Reading the interface of a minibinder against an XRE family transcriptional regulator

The target is an XRE family transcriptional regulator, or possibly one domain of it: MSDIHDELSAVISDRFKSELDKKNLKAKSLSREIGAHENTLGNYVRNKVPDQWVYLAKLHEQGIDIRYVLLGIDPDFSGLTSEESLLLKAYRQLSPESQSALLGLSTTFARDMENK

The starting binder is a helical minibinder of 73 residues: SEENELPIGSPEDDRYMREFFKKAVRALAEASRVGTRRAKRRAKRRVRRLAREYAFVNRRAVDEMARYLARLI

Here is the predicted structure of the unmutated complex.
Amino acid sequence: MSDIHDELSAVISDRFKSELDKKNLKAKSLSREIGAHENTLGNYVRNKVPDQWVYLAKLHEQGIDIRYVLLGIDPDFSGLTSEESLLLKAYRQLSPESQSALLGLSTTFARDMENK
Amino acid sequence: SEENELPIGSPEDDRYMREFFKKAVRALAEASRVGTRRAKRRAKRRVRRLAREYAFVNRRAVDEMARYLARLI
Repeated sequence: MSDIHDELSAVISDRFKSELDKKNLKAKSLSREIGAHENTLGNYVRNKVPDQWVYLAKLHEQGIDIRYVLLGIDPDFSGLTSEESLLLKAYRQLSPESQSALLGLSTTFARDMENK
Repeated sequence: SEENELPIGSPEDDRYMREFFKKAVRALAEASRVGTRRAKRRAKRRVRRLAREYAFVNRRAVDEMARYLARLI
């Protein structure tokens, strides 16, 4: 049960399904849009690893976050410095009350810096 | 020396392409988790080595996939 190739395939498939659901996309319809057989993306959802770069590139053009699907890069962290990533991760672990307090403080500091 | 390439679209070709893909993705994902520029460079070098190792499958396809995947990080 710990075949690492099976685990990677399942993780990629789960992320791909999540991307389709988030964007309200249907696998069969999207398969046809990228010029693939209509069942191609349904197989990706079930557990087949996407292994043809042409389809990956076309999915990217259709708005699928390939970095997230294949590599697990959270799109919220894309383009952030290491310090910015740490800050965002810490923020997300805060209670909603603490988040609000931190945002209020940060906004106040930003305003003060502009006025100087 | 060149190795005999498998026929395009053969079952063996598909299996080896998937092996290459999974190994490359694993290396790049690990580098992404580490996040440092050094880790990313090492993973890109490993992907190039994997591409040479799997060139017998279909050199053009393997090279194109390797270049595509490396650009993701």

The site on the target includes a helical stretch from Ile4 to Ile12, a loop from Lys48 to Gln52, and a largely hydrophobic surface running through Trp53, Leu56, Ile66, Leu70 and Leu71. The binder meets it with helices 1 and 3. All structures and effects here are computed by a structure prediction model, with no binding measured. Each mutant is compared with the parent sequence, meaning the best design up to that point.

The first mutant combines Asp13Tyr, Phe21Val and Arg26Leu in helix 1. Binder Asp13 has no steady contact, Phe21 rests against target Val49, Pro50, Asp51 and Leu70, and Arg26 grazes target Ile4, His5 and Leu8. The set is predicted to weaken binding greatly, and the model cannot place the binder reliably. Losing the ring may matter, but the edits are not separated.

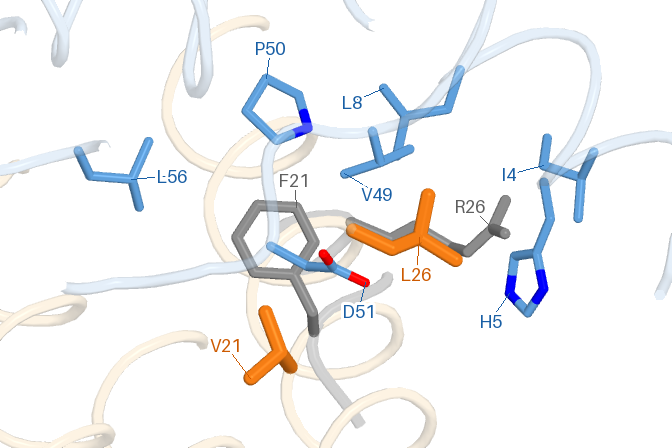
Phe21Val and Arg26Leu near target Leu8, Val49 and Asp51, with old side chains gray, new ones orange and target residues blue. In every panel, a dashed line is a polar contact in that particular model; the text goes by what most predictions agree on, which may be fewer bonds.

Leu72Val shortens a helix 3 residue that touches target Ile66, Arg67 and Leu71 and makes a backbone hydrogen bond to Arg67. This mutant ranks far lower, with no dependable docking. Valine probably lacks the reach, and its beta branching suits a helix less well.

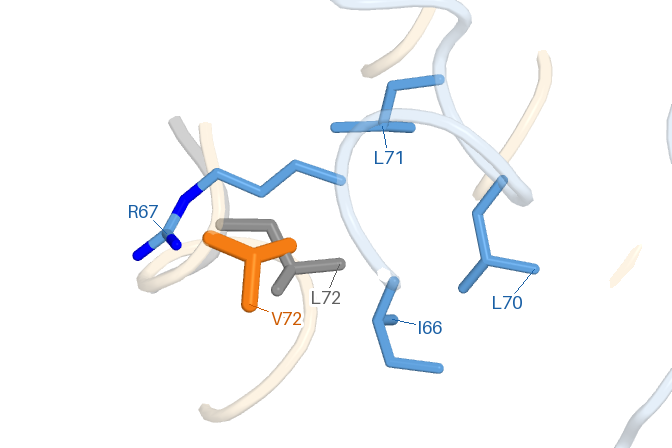
Leu72Val overlaid on the parent's pose, beside target Ile66, Arg67 and Leu71.

Phe21Lys replaces the ring lying on target Val49, Pro50, Asp51 and Leu70 with a charged chain. By the model, it is much less likely to bind, and no clear complex forms. Lysine could in principle pair with target Asp51, but that apparently does not repay the lost nonpolar packing.

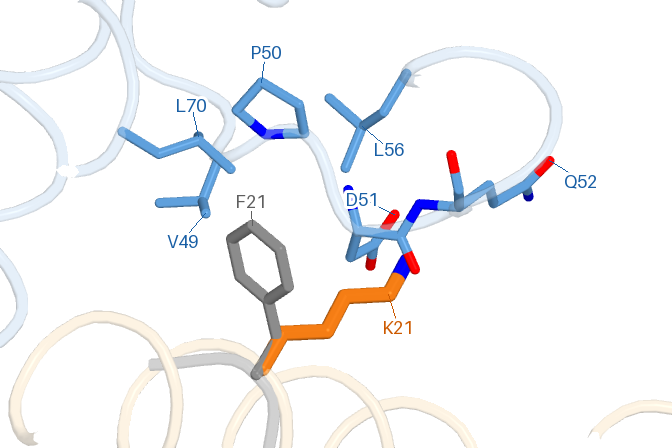
Phe21Lys overlaid on the parent's pose, near target Val49, Asp51 and Leu70.

Arg26Phe, Ser32Met and Met65Tyr come together. Binder Arg26 skims the target's Ile4 to Leu8 stretch, Ser32 meets target Ile73, and Met65, in helix 3, lies against target Asp51, Gln52 and Trp53. Predicted binding is far weaker and the placement uncertain. A rigid tyrosine may not fit where methionine bends, though either other edit could contribute.

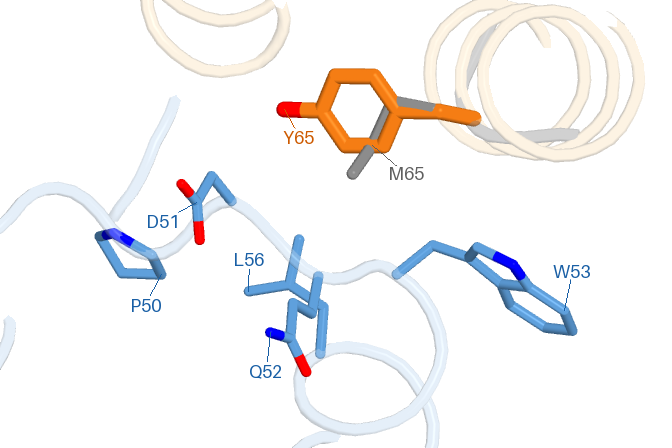
Met65Tyr on the parent's pose, with target Asp51, Gln52 and Trp53.

Next are Ala29Tyr, Tyr68Leu and Leu72Asp. Binder Ala29 touches target Leu71, Tyr68 spans target Trp53, Leu56, Ala57 and Ile66, and Leu72 covers target Ile66, Arg67 and Leu71. The modelled interaction gets much weaker, leaving no trustworthy geometry. Crowding, a lost ring and a carboxylate on a greasy surface are all plausible causes.

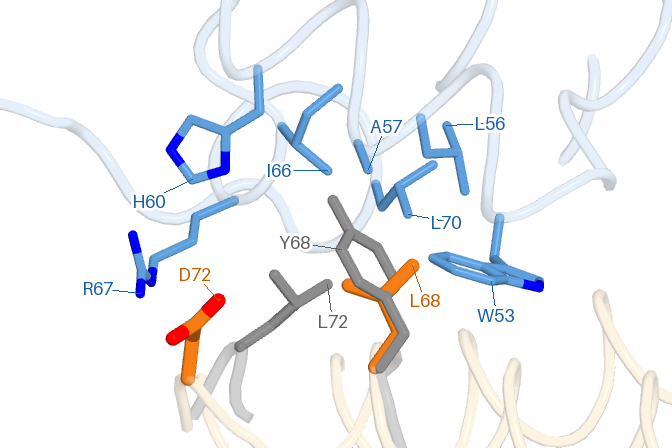
Leu72Asp and Tyr68Leu on the parent's pose, with target Trp53, Ile66 and Arg67.

Val25Ala trims a helix 1 side chain that leans on target Leu8. It is predicted to weaken binding sharply, and the binder finds no settled position. Even this small hydrophobic contact seems to matter in this parent.

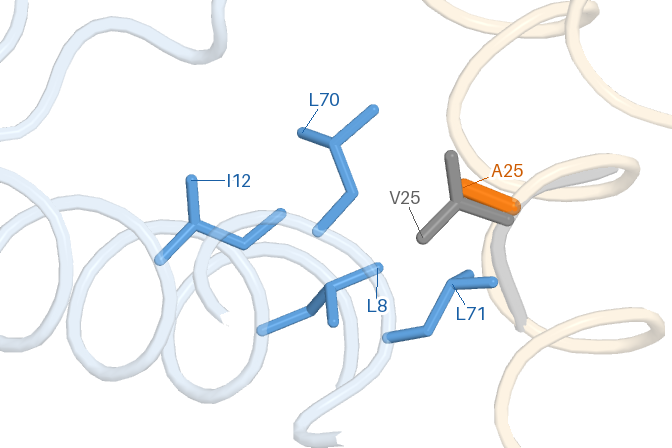
Val25Ala on the parent's pose, near target Leu8, Leu70 and Leu71.

Glu64Gly removes a helix 3 side chain that lies against target Trp53 and hydrogen bonds to it. The mutant is predicted to bind more tightly and becomes the parent sequence. Gly64 hardly reaches Trp53, but binder Arg18 now contacts target Val49, and binder Tyr68 hydrogen bonds to target His60. Glycine usually costs helix stability, so perhaps removing the glutamate compensates by letting the binder seat better.

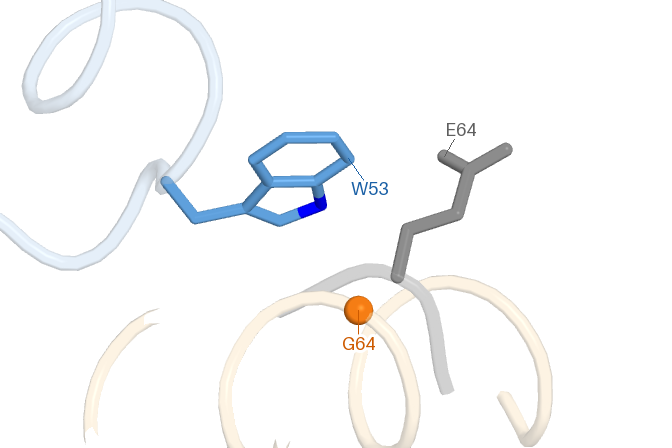
Glu64Gly beside target Trp53.

Arg18Phe puts a ring in place of the helix 1 arginine that now touches target Val49. It ranks far lower, without a reliable complex. A flexible, positive side chain probably suits this spot near target Asp51 better.

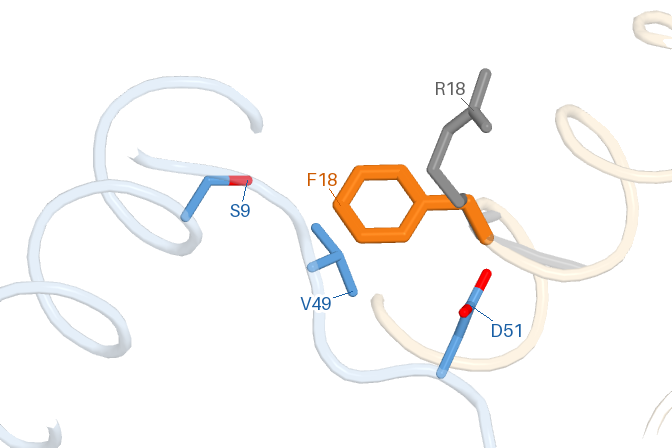
Arg18Phe overlaid on the parent's pose, near target Ser9, Val49 and Asp51.

Another mutant carries Phe21Leu, Lys22His and Arg26Ser. Binder Phe21 covers the target's Val49 loop and Leu70, while Lys22 and Arg26 both touch target Leu8. The model finds it much less likely to bind and gives no firm placement. Each replacement has less reach, which may loosen helix 1's packing.

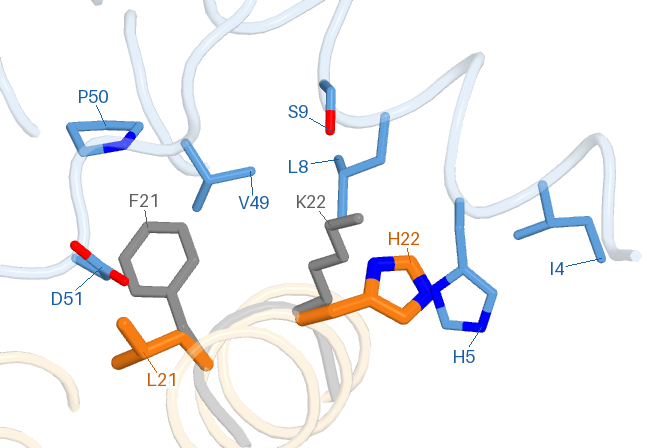
Phe21Leu and Lys22His on the parent's pose, with target His5, Leu8 and Val49.

Met65Phe changes the residue nestled against target Asp51, Gln52, Trp53 and Leu56. The modelled interaction gets far weaker, and the docking becomes uncertain. In keeping with the earlier tyrosine mutant, this space appears to suit a slim, flexible chain better than a ring.

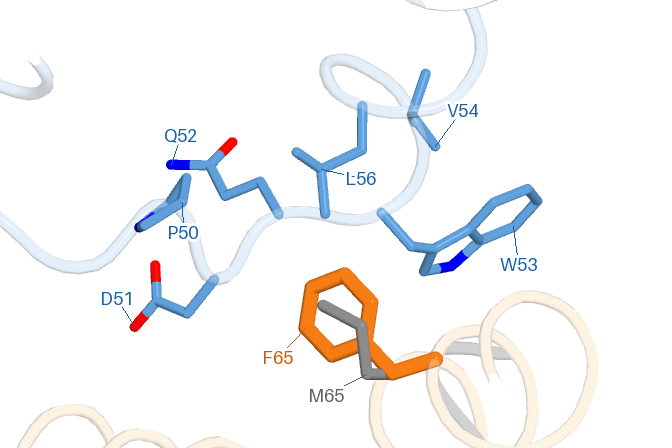
Met65Phe on the parent's pose, among target Asp51, Gln52, Trp53 and Leu56.

Phe21Val by itself shrinks the side chain lying on target Val49, Pro50, Asp51 and Leu70. It is predicted to bind much more weakly, with no convincing arrangement of the chains. Presumably nothing makes up for the ring's lost surface.

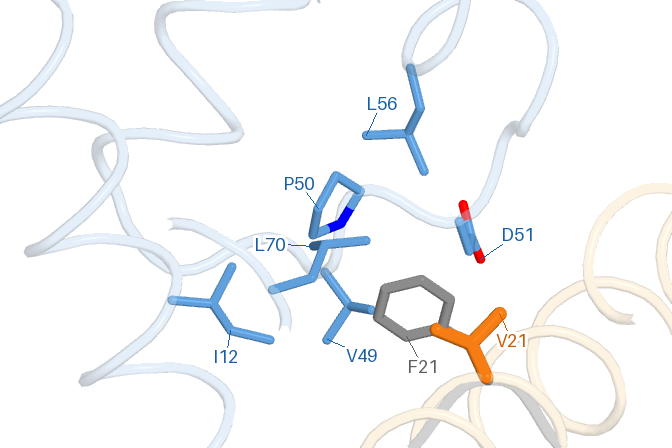
Phe21Val on the parent's pose, near target Val49, Pro50, Asp51 and Leu70.

Asp13Tyr, Phe21Val and Lys22Leu are then combined. Binder Asp13 has no steady partner, Phe21 covers the target's Val49 loop and Leu70, and Lys22 touches target Leu8. The set is predicted to strengthen binding greatly, and all three edits join Gly64 in the parent sequence. Tyr13 only brushes target Asp51, Val21 keeps target Val49 and Asp51, and Leu22 fits among target His5, Leu8, Ser9 and Val49. Binder Arg18 gains a salt bridge to target Asp6, and binder Met17 and Lys23 reach target Asp51 and His5, respectively. Meanwhile, binder Val25 leaves target Leu8, and binder Met65 leaves target Gln52.

Phe21Val alone ranks far lower in the same background, so its effect depends on the accompanying edits. Leu22 may supply a hydrophobic anchor that lets the helix settle around a smaller residue 21. That fits the first mutant, which has Tyr13 and Val21 without Leu22, but no mutant isolates Lys22Leu.

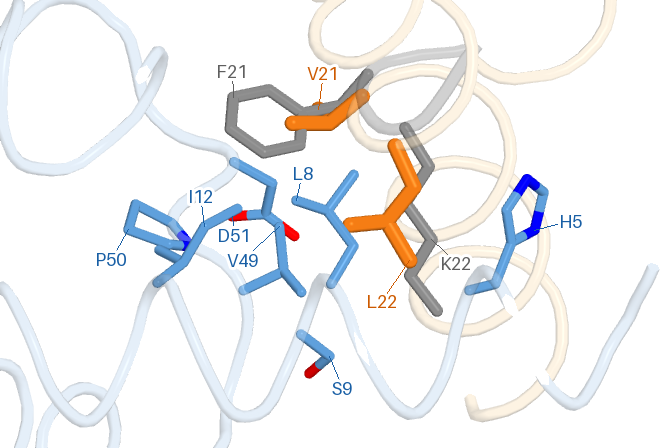
Lys22Leu and Phe21Val with target His5, Leu8, Ser9, Val49 and Asp51.

Gly64Phe adds a ring where the binder scarcely meets target Trp53. Predicted binding is about unchanged, so Gly64 stays. The phenylalanine does lie against Trp53, which suggests that added contact here need not bring a net gain.

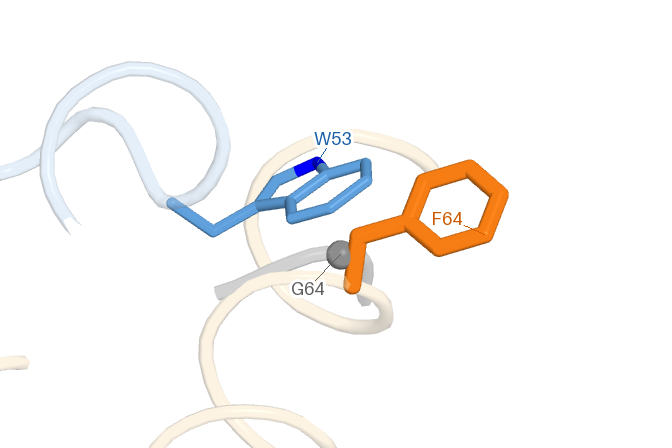
Gly64Phe beside target Trp53.

Ser32Phe, Thr36Arg and Leu69Lys alter the margins of the interface. Binder Ser32 touches target Ile73, Thr36 sits in a loop without steady contact, and Leu69, in helix 3, grazes target Leu70. This mutant ranks far lower and cannot be placed with confidence. Bulk at 32 or a charge disturbing the binder's own packing at 69 could be responsible, but the contacts do not settle it.

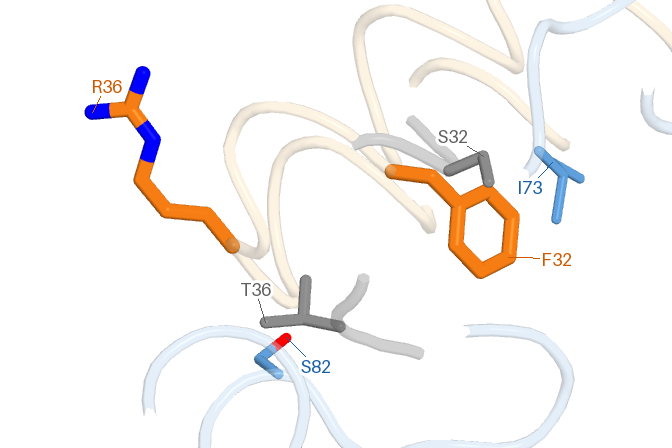
Ser32Phe and Thr36Arg on the parent's pose, near target Ile73 and Ser82.

Ala29Phe enlarges a helix 1 residue touching target Leu71. It ranks about level with the parent sequence and is not kept. The ring still meets Leu71, but binder Leu28 loses that contact and binder Ser32 loses target Ile73, so the extra bulk probably just trades against its neighbors' packing.

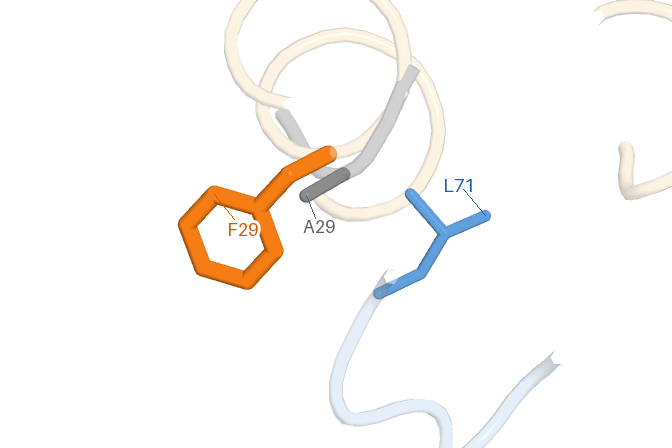
Ala29Phe beside target Leu71.

Leu22Phe enlarges the side chain sitting among target His5, Leu8, Ser9 and Val49. It is predicted to bind far more weakly. Phe22 touches the same residues, and binder Met65 regains target Gln52, but the salt bridge from binder Arg18 to target Asp6 disappears. Binder Lys23 and Arg26 also lose target His5 and Ile4, respectively. The ring likely props helix 1 away from the target helix.

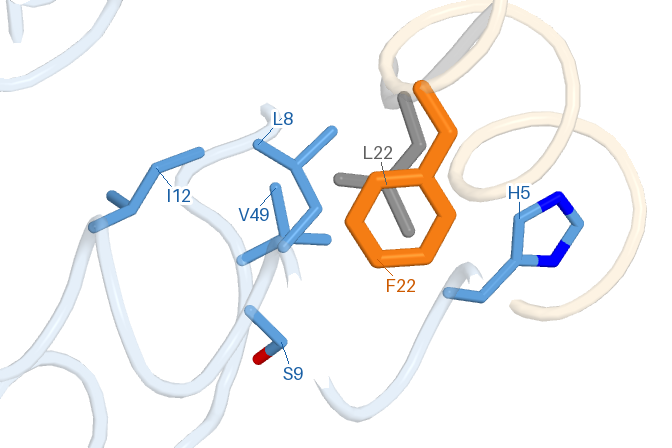
Leu22Phe among target His5, Leu8, Ser9 and Val49.

Arg26His changes a residue resting on target Ile4 and Leu8. The modelled interaction is about as strong as before, and Arg26 is retained. His26 keeps Ile4 while binder Val25 picks up target Leu8, which may even out the exchange.

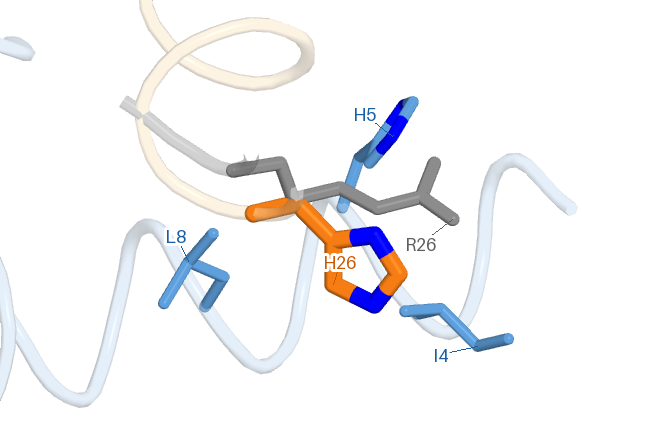
Arg26His near target Ile4, His5 and Leu8.

Asp14Glu, Leu22Lys and Val25Ala all fall in helix 1. Binder Asp14 lies near the like-charged target Asp51, Leu22 contacts target His5, Leu8, Ser9 and Val49, and Val25 touches target Leu70. By the model, this mutant is much less likely to bind. The binder shifts, with Glu14 brushing target Ser100 and neither Lys22 nor Ala25 holding a steady contact. Binder Met17 and Val21 lose target Asp51, and the Arg18 salt bridge breaks. Reduced hydrophobic packing at 22 and 25 is a likely cause, though the individual effects are unresolved.

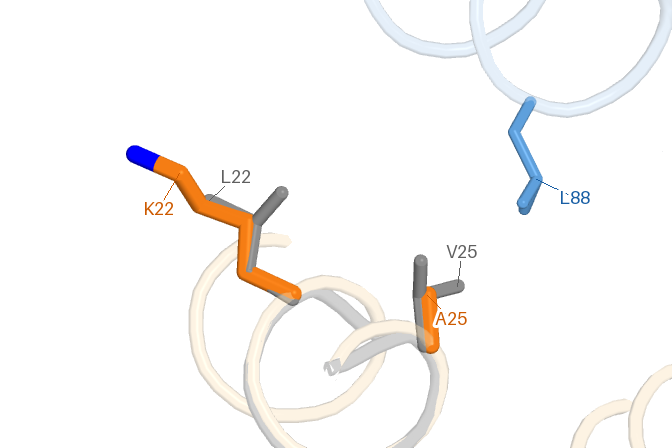
Leu22Lys and Val25Ala with target Leu88, the parent being laid onto the mutant's pose.

The best design overall carries Asp13Tyr, Phe21Val, Lys22Leu and Glu64Gly. It ranks far higher than the start, and its interface is predicted with confidence.

Its sequence is: SEENELPIGSPEYDRYMREFVLKAVRALAEASRVGTRRAKRRAKRRVRRLAREYAFVNRRAVDGMARYLARLI

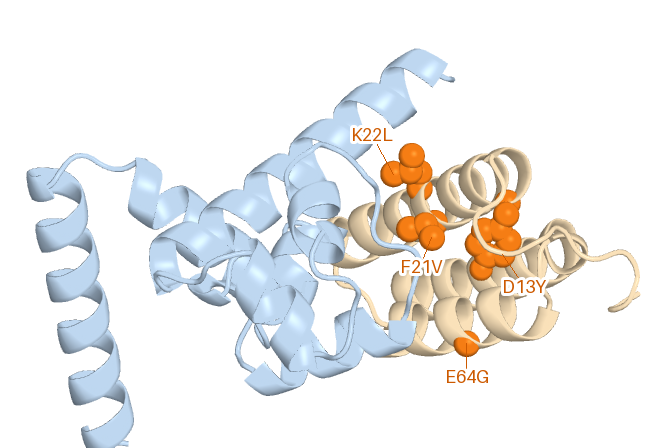
The whole final complex, with the target pale blue, the binder pale orange and side chains that differ from the start as orange spheres.

For this target, the predictions favor hydrophobic side chains of carefully matched size. On binder helix 1, that means leucine at 22 against target Leu8 and Val49, and valine at 25 near target Leu70. Valine at 21 is favored only alongside Leu22 and Tyr13; otherwise phenylalanine ranks far higher. Arginine at 18 supplies a salt bridge to target Asp6. On helix 3, the favored set is flexible methionine at 65 by target Trp53, leucine at 72 against target Ile66 and Leu71, and tyrosine at 68 bonding to target His60, although that tyrosine is never edited alone.

Binder positions 26 and 29 allow some variation, and 64 takes glycine or phenylalanine, with glycine ranking above glutamate. The predictions disfavor phenylalanine at 18, 22 or 65, lysine at 21, and smaller side chains at 25 or 72. They also favor judging neighboring positions together, since an edit that ranks poorly alone can belong to the best combination.